Q: The target is a single-stranded DNA cytosine deaminase-like protein from Syngnathinae, possibly just one domain of it.

Target sequence: MAHQSVPLSKDQFLFHYDNLLLAKGRKATYLCYEVKRENSPDLTGFFKNDPVDHAEIKLKSFMEKLPPGCYTITCYLSWSPCADCCNKLVDFIRLAENMKLCIFVSRLYYWDNMENKNGLQALGDAGVELKVMHKEEFEHCWLTFVDHQQGEFPAWDDLDHNS

Starting minibinder: QKLRISFWELKQRFGGSSRALHEFLEQNSELFEIDEDDGFIDFYLSEEELRRLIEAYREFLRQ

Backbone model:
């Protein structure tokens, strides 16, 4: 939502989007999104799971409320969507012919589960691009979704590295 | 005797590979809790104890 000028903290992003295989403490899925339409500024934001709704369902509800128009929506998920979320997104995309959805994921969530694999396949069959994040996507997310307002700008943007 | 450190700061202090950091955290899982909302780790250690633990683990990896 457009309520905050500061979407993710540095520490939130670096923890949840790191490729580290640590499962402890990473129960929530984070979903960063970009909405592009002609002649309009891009909309950016993020969702995360709460006890009631998965981040993917919050995204679906958000997309349902967009004004009429043609949109390209790109999402960056910390975990790949589960089967139930995949199916709900497929149902939405089938009805929303004016929207193109692209999904990048940082980590694959138990893809050895057959239901989850089928869900991911159904997304692809419905025309949703589904890809794993690489360095370019992590860097893009850092620049786009992370709060840089506090003046403690990270050393990655500082060419004078004094340790 | 509780030390709160961001995950990013821990990764910088640790200095090893992501795999090595993962193993370090798994082997010492009883010594910390994670605040996933903020991306912080609370160790049940003093600053000096954590420093010593990291150094001991690094020395083990050099073998």
């Amino acid at each position: 939502m457009a309520h905050q000028s500061v979407p993710l903290s540095k520490d939130q992003f670096l923890f949840h989007y790191d490729n580290l295989l640590l499962a402890k403490g990473r129960k929530a899925t984070y979903l960063c999104y970009e909405v592009k339409r002609e002649n309009s500024p891009d909309l950016t934001g993020f969702f995360k799971n709460d006890p009631v709704d998965h981040a993917e369902i919050k995204l679906k509800s958000f997309m349902e409320k967009l004004p009429p128009g043609c949109y390209t929506i790109t999402c960056y998920l910390s975990w790949s969507p589960c089967a139930d979320c995949c199916n709900k997104l497929v149902d939405f995309i089938r009805l929303a012919e004016n929207m193109k959805l692209c999904i990048f994921v940082s980590r694959l969530y138990y893809w050895d589960n057959m239901e989850n694999k089928n869900g991911l396949q159904a997304l692809g069959d419905a025309g949703v691009e589904l890809k794993v994040m690489h360095k370019e996507e992590f860097e893009h997310c850092w620049l786009t979704f992370v709060d840089h307002q506090q003046g403690e700008f990270p050393a990655w943007d500082d060419l004078d590295h004094n340790s | 005797q509780k030390l709160r450190i961001s995950f990013w700061e821990l990764k910088q202090r640790f200095g090893g590979s992501s795999r090595a950091l993962h193993e370090f955290l798994e082997q010492n899982s009883e010594l910390f809790e994670i605040d996933e909302d903020d991306g912080f780790i609370d160790f049940y250690l003093s600053e000096e104890e954590l420093r010593r633990l990291i150094e001991a683990y690094r020395e083990f990896l050099r073998q």

A: All structures and binding effects here are model predictions, and experiments might show otherwise.

Q: Tell me if K11R/S18R compromises binding.

A: It doesn't; it is predicted to strengthen it, and this mutant becomes the incumbent. In the binder's second helix, S18 only grazes target L20. The longer, positive R18 forms salt bridges with target D18 and D157, hydrogen-bonds to N19 and lies against L20 and W156. Binder position 11 switches its salt bridge from target D18 to D157. Arginine probably suits this acidic patch, though the two mutations share the credit.

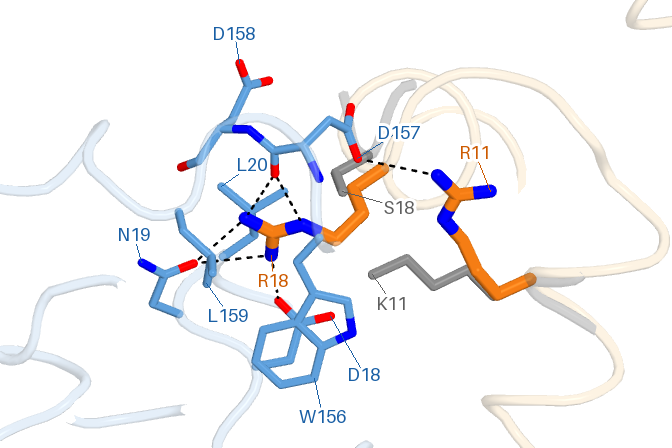
K11R/S18R near target D18, W156 and D157, with the old binder laid onto the new pose, old side chains gray, new ones orange and target residues blue. The close-ups each come from a single predicted structure, whose polar contacts are dashed; the text follows the consensus of the predictions, so the two can differ.

Q: Predict the outcome of F7M/W8F/I34A/F40S on complex formation.

A: It is predicted to be strongly disfavoured, with no reliable pose. In the incumbent, F7 and I34 cover target F15, while W8 rests on target L14 and P154. All four replacements are smaller, so lost hydrophobic coverage is a plausible cause.

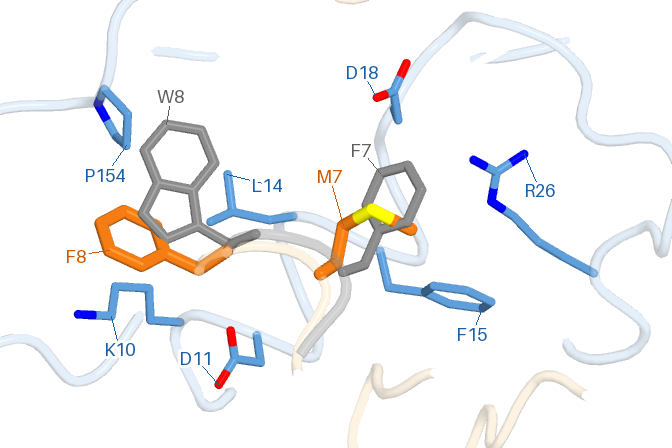
F7M and W8F beside target L14, F15 and P154.

Q: Indicate whether F32T/E36W raises, lowers or preserves binding.

A: It lowers predicted binding sharply, leaving no trustworthy complex. Binder F32 normally leans on target K24, and the loop residue E36 hydrogen-bonds to the backbone of target K27 and A28. Tryptophan is bulky and lacks a carboxylate to accept those bonds, although F32T may also contribute.

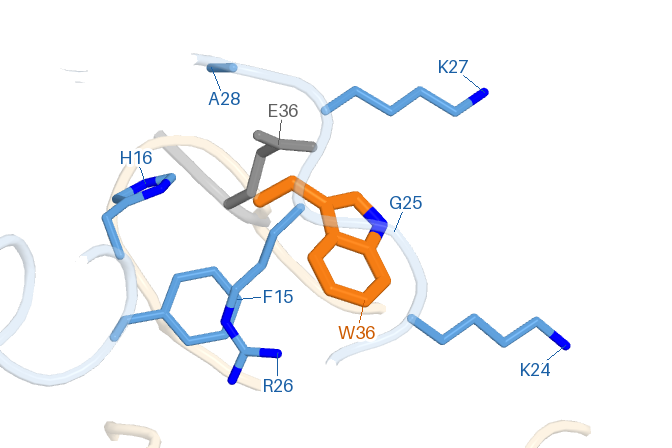
E36W beside target H16, K27 and A28.

Q: How does binding shift, if at all, with F7L/R19Q/I34S/E36R?

A: It shifts downward in the prediction. Binder L7 and S34 still reach target F15, but Q19 hardly meets target L20. R36 loses the glutamate's hydrogen bonds and merely brushes target H16 and G25. A positive side chain probably fits poorly beside the target's R26 and K27.

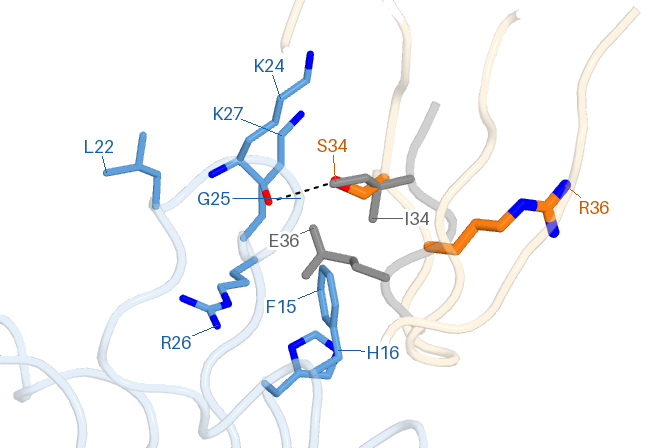
I34S and E36R near target F15, K24, R26 and K27.

Q: Is F7Y/S17P tolerated without loss of affinity?

A: No, predicted affinity falls. In the binder's first helix, Y7 keeps target F15 and adds contact with L14 and a hydrogen bond to D18. Binder loop position 17 skims target D157 either way. These contacts don't explain the loss; proline may constrain the loop unfavourably.

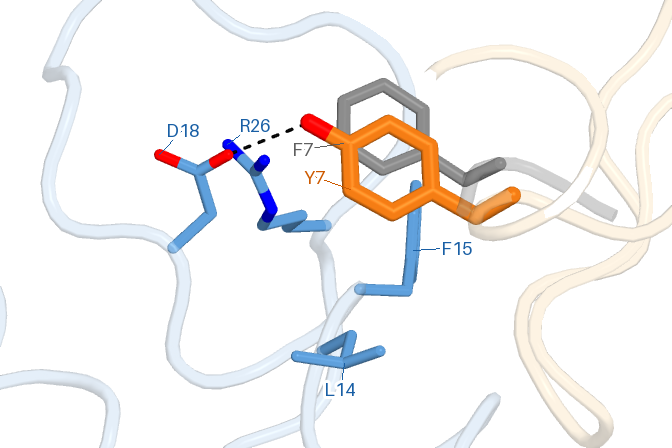
F7Y beside target L14, F15 and D18.

Q: Tell me if W8F/R18P/R19D/E26A compromises binding.

A: Yes, predicted binding is compromised. Binder F8 retains the tryptophan's partners, but P18 keeps only target L20 from the arginine's whole network, and D19 and A26 lose steady contact with the target. Removing two positive charges near an acidic patch probably hurts, and proline may disturb the helix.

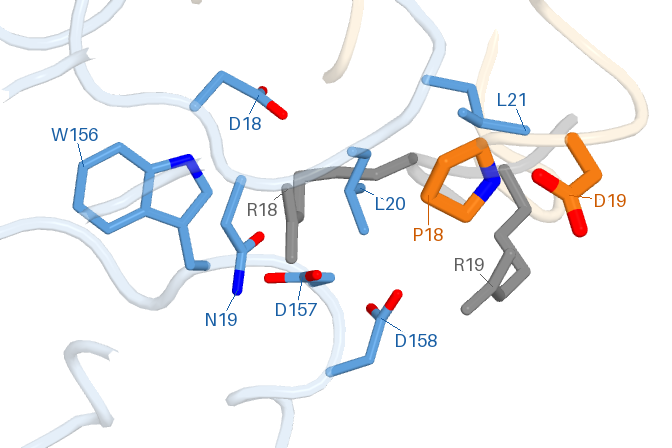
R18P and R19D near target D18, L20 and D157.

Q: Predict the outcome of F7Y/R18F/R19Q/E36A on complex formation.

A: The model strongly disfavours it and cannot place the binder with confidence. Phenylalanine cannot make binder R18's salt bridges, and alanine cannot make E36's side-chain hydrogen bonds. Losing two polar anchors together may be too much.

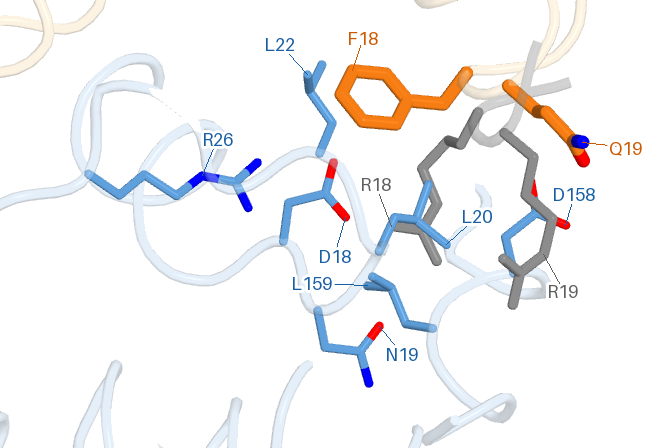
R18F and R19Q near target D18, N19 and L20.

Q: Indicate whether R11N/R18L/S29W/G39N raises, lowers or preserves binding.

A: It greatly lowers predicted binding, and no dependable pose emerges. Both binder arginines that pair with target D157 become neutral. The other mutations add bulk, at S29 beside target K24 and at G39 near target D11 and F15. Lost charge, crowding or both could be responsible.

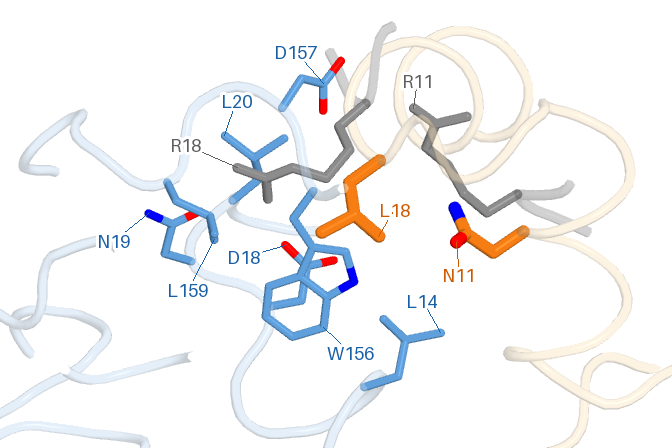
R11N and R18L near target D18, W156 and D157.

Q: How does binding shift with W8I/R19Q/I34M/D38S?

A: The predicted shift is steeply downward, without a credible complex. Isoleucine takes away the binder's broad ring over target L14 and P154, and methionine puts a more flexible chain against target F15. Poorer hydrophobic fit is plausible, but no single mutation can be blamed.

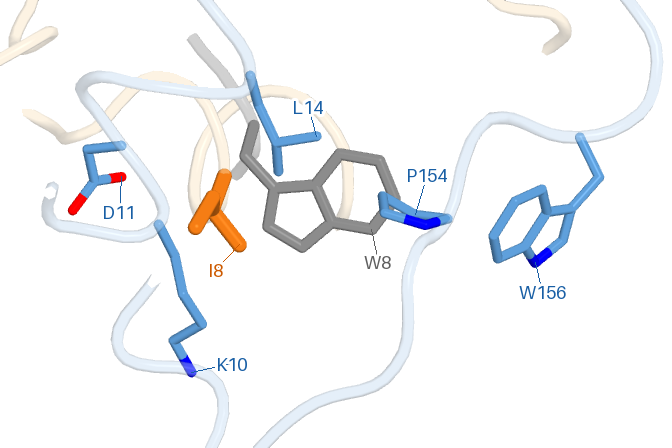
W8I beside target L14 and P154.

Q: Is S6R tolerated without loss of affinity?

A: No, the model expects a loss. Binder S6, just before the first helix, hydrogen-bonds to target D11, and arginine makes a salt bridge there instead. That looks attractive, so the contacts don't account for the result. Perhaps a long side chain is awkward here.

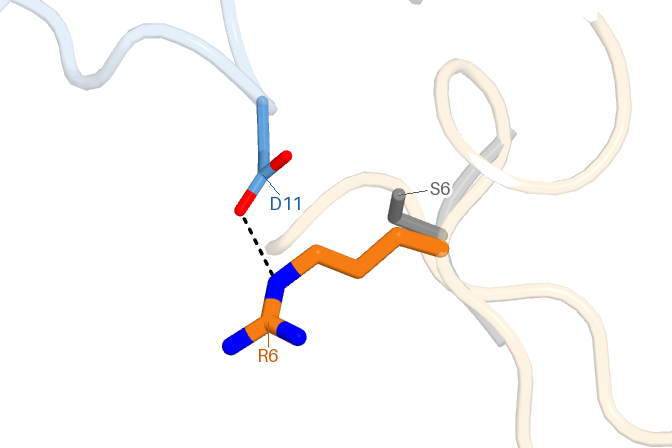
S6R beside target D11.

Q: Tell me if F7L/L25V/E36Q compromises binding.

A: Yes, severely in the prediction, which yields no convincing pose. Binder positions 7 and 25 shrink where they meet target F15 and L22, respectively. Glutamine keeps E36's shape but drops its charge, which may matter beside the target's basic loop.

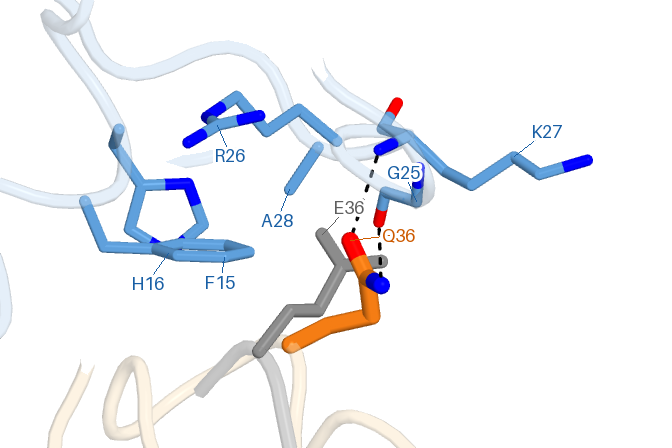
E36Q near target R26, K27 and A28.

Q: Predict the outcome of E26N on complex formation.

A: It is predicted to be favoured, making this the new incumbent. In the binder's second helix, N26 keeps the contact and hydrogen bond with target A23 while giving up L22. No contact is gained, but a short, neutral amide may suit this stretch of backbone better than a carboxylate.

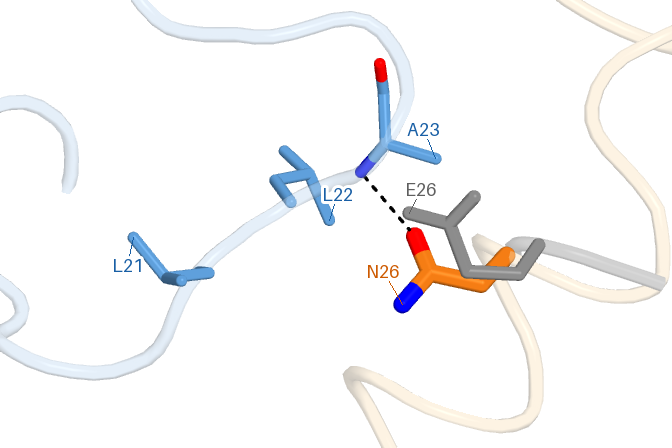
E26N beside target L22 and A23.

Q: Indicate whether W8Y/S17P/F32Y/I34V raises, lowers or preserves binding.

A: It lowers predicted binding. Binder Y8 keeps target L14 and P154 but loses K10, Y32 loses a backbone hydrogen bond to target K24, and V34 still meets target F15. Binder R18 trades target D157 for D158. The cause is unclear, though this is the second setback involving S17P.

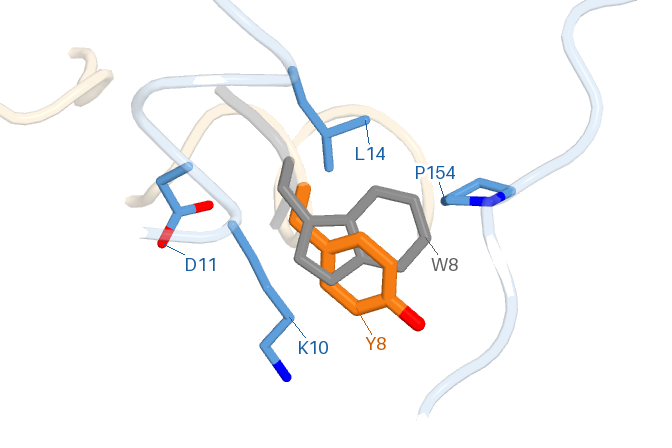
W8Y beside target K10, L14 and P154.

Q: How does binding shift with S6G/D38R/L50I?

A: It is predicted to shift upward, and the mutant takes over as incumbent. G6 gives up serine's hydrogen bond, while the backbone of binder F7 and W8 now bonds to target D11. R38 makes only glancing contacts, but replaces a negative charge near that aspartate; I50 has no stable target partner. A better fit around target D11 may outweigh binder R18's lost bonds to D157.

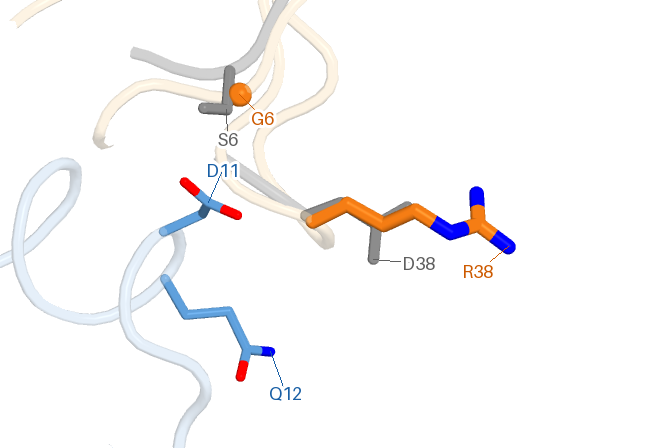
S6G and D38R near target D11 and Q12.

Q: Is E9F/R18F tolerated without loss of affinity?

A: No, predicted affinity drops sharply. Binder F9 gains target F153 and W156, and F18 lies against target L14 and D18. However, the arginine's salt bridge to target D18, hydrogen bond to N19 and contacts with L20 and W156 all disappear. New aromatic contacts apparently cannot make up for that network.

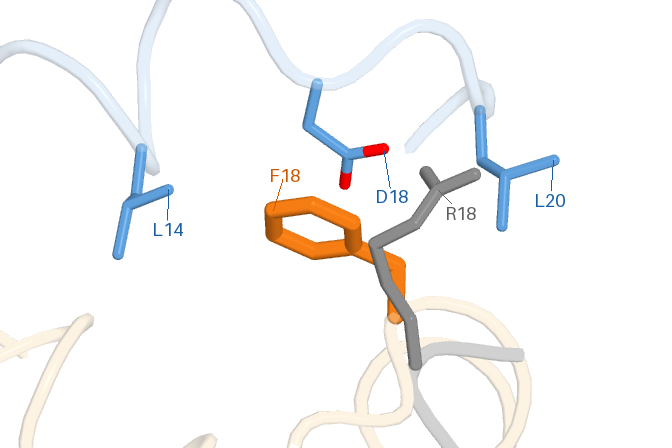
R18F near target L14, D18 and L20, with the old binder laid onto the new pose.

Q: Tell me if F7Y/W8Y/I41F/E55A compromises binding.

A: It doesn't; predicted binding strengthens, and these mutations are kept. Binder Y7 adds a hydrogen bond to target D18, Y8 retains target L14 and P154, and both keep their backbone bonds to D11. In the binder's third strand, F41 reaches target F15, which isoleucine did not, while A55 has no lasting target contact. Both tyrosines appeared earlier in unsuccessful mutants containing S17P, so a mutation's company seems to matter.

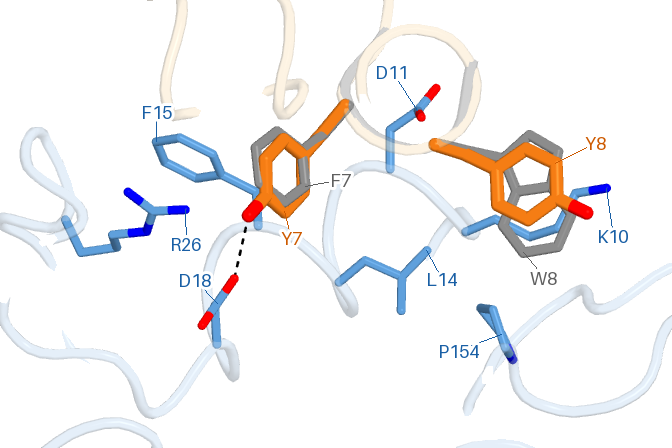
F7Y and W8Y beside target D11, L14, F15 and D18.

Q: Which design is best overall?

A: That last mutant, which has a confidently modelled interface and far better predicted binding than the start. It carries S6G/F7Y/W8Y/K11R/S18R/E26N/D38R/I41F/L50I/E55A.

Final sequence: QKLRIGYYELRQRFGGSRRALHEFLNQNSELFEIDEDRGFFDFYLSEEEIRRLIAAYREFLRQ

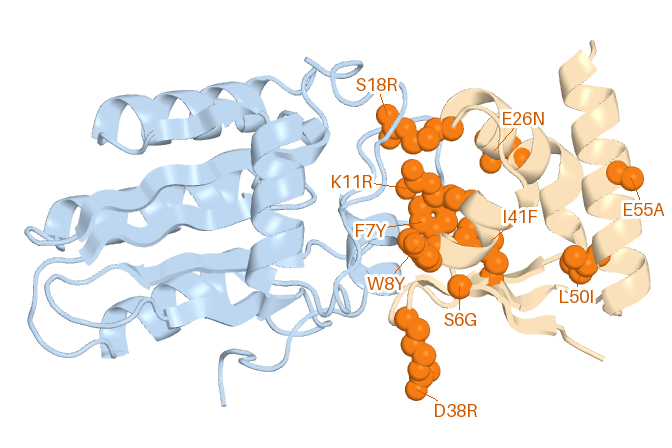
The final complex, with the target pale blue, the binder pale orange and side chains that differ from the start as orange spheres.

Q: What does this target want from a binder?

A: The predictions favour two charged anchors. Binder R18 engages the target's acidic D18 and D157, with R11 alongside against W156. Binder E36 accepts hydrogen bonds from the backbone of target K27 and A28, supported by binder D37 pairing with target K48.

They also favour hydrophobic cover for target L14, F15 and P154, from aromatic rings at binder positions 7, 8 and 41 and isoleucine at 34. A small residue at binder position 6 appears to suit the approach to target D11, and a neutral amide at 26 suits the backbone around target L22 and A23.

They argue against replacing binder R18 or E36, shrinking several hydrophobic residues together, or putting proline at 17 or 18, though all of that evidence comes from combined mutations. Arginine at binder position 6 is disfavoured on its own, despite its salt bridge.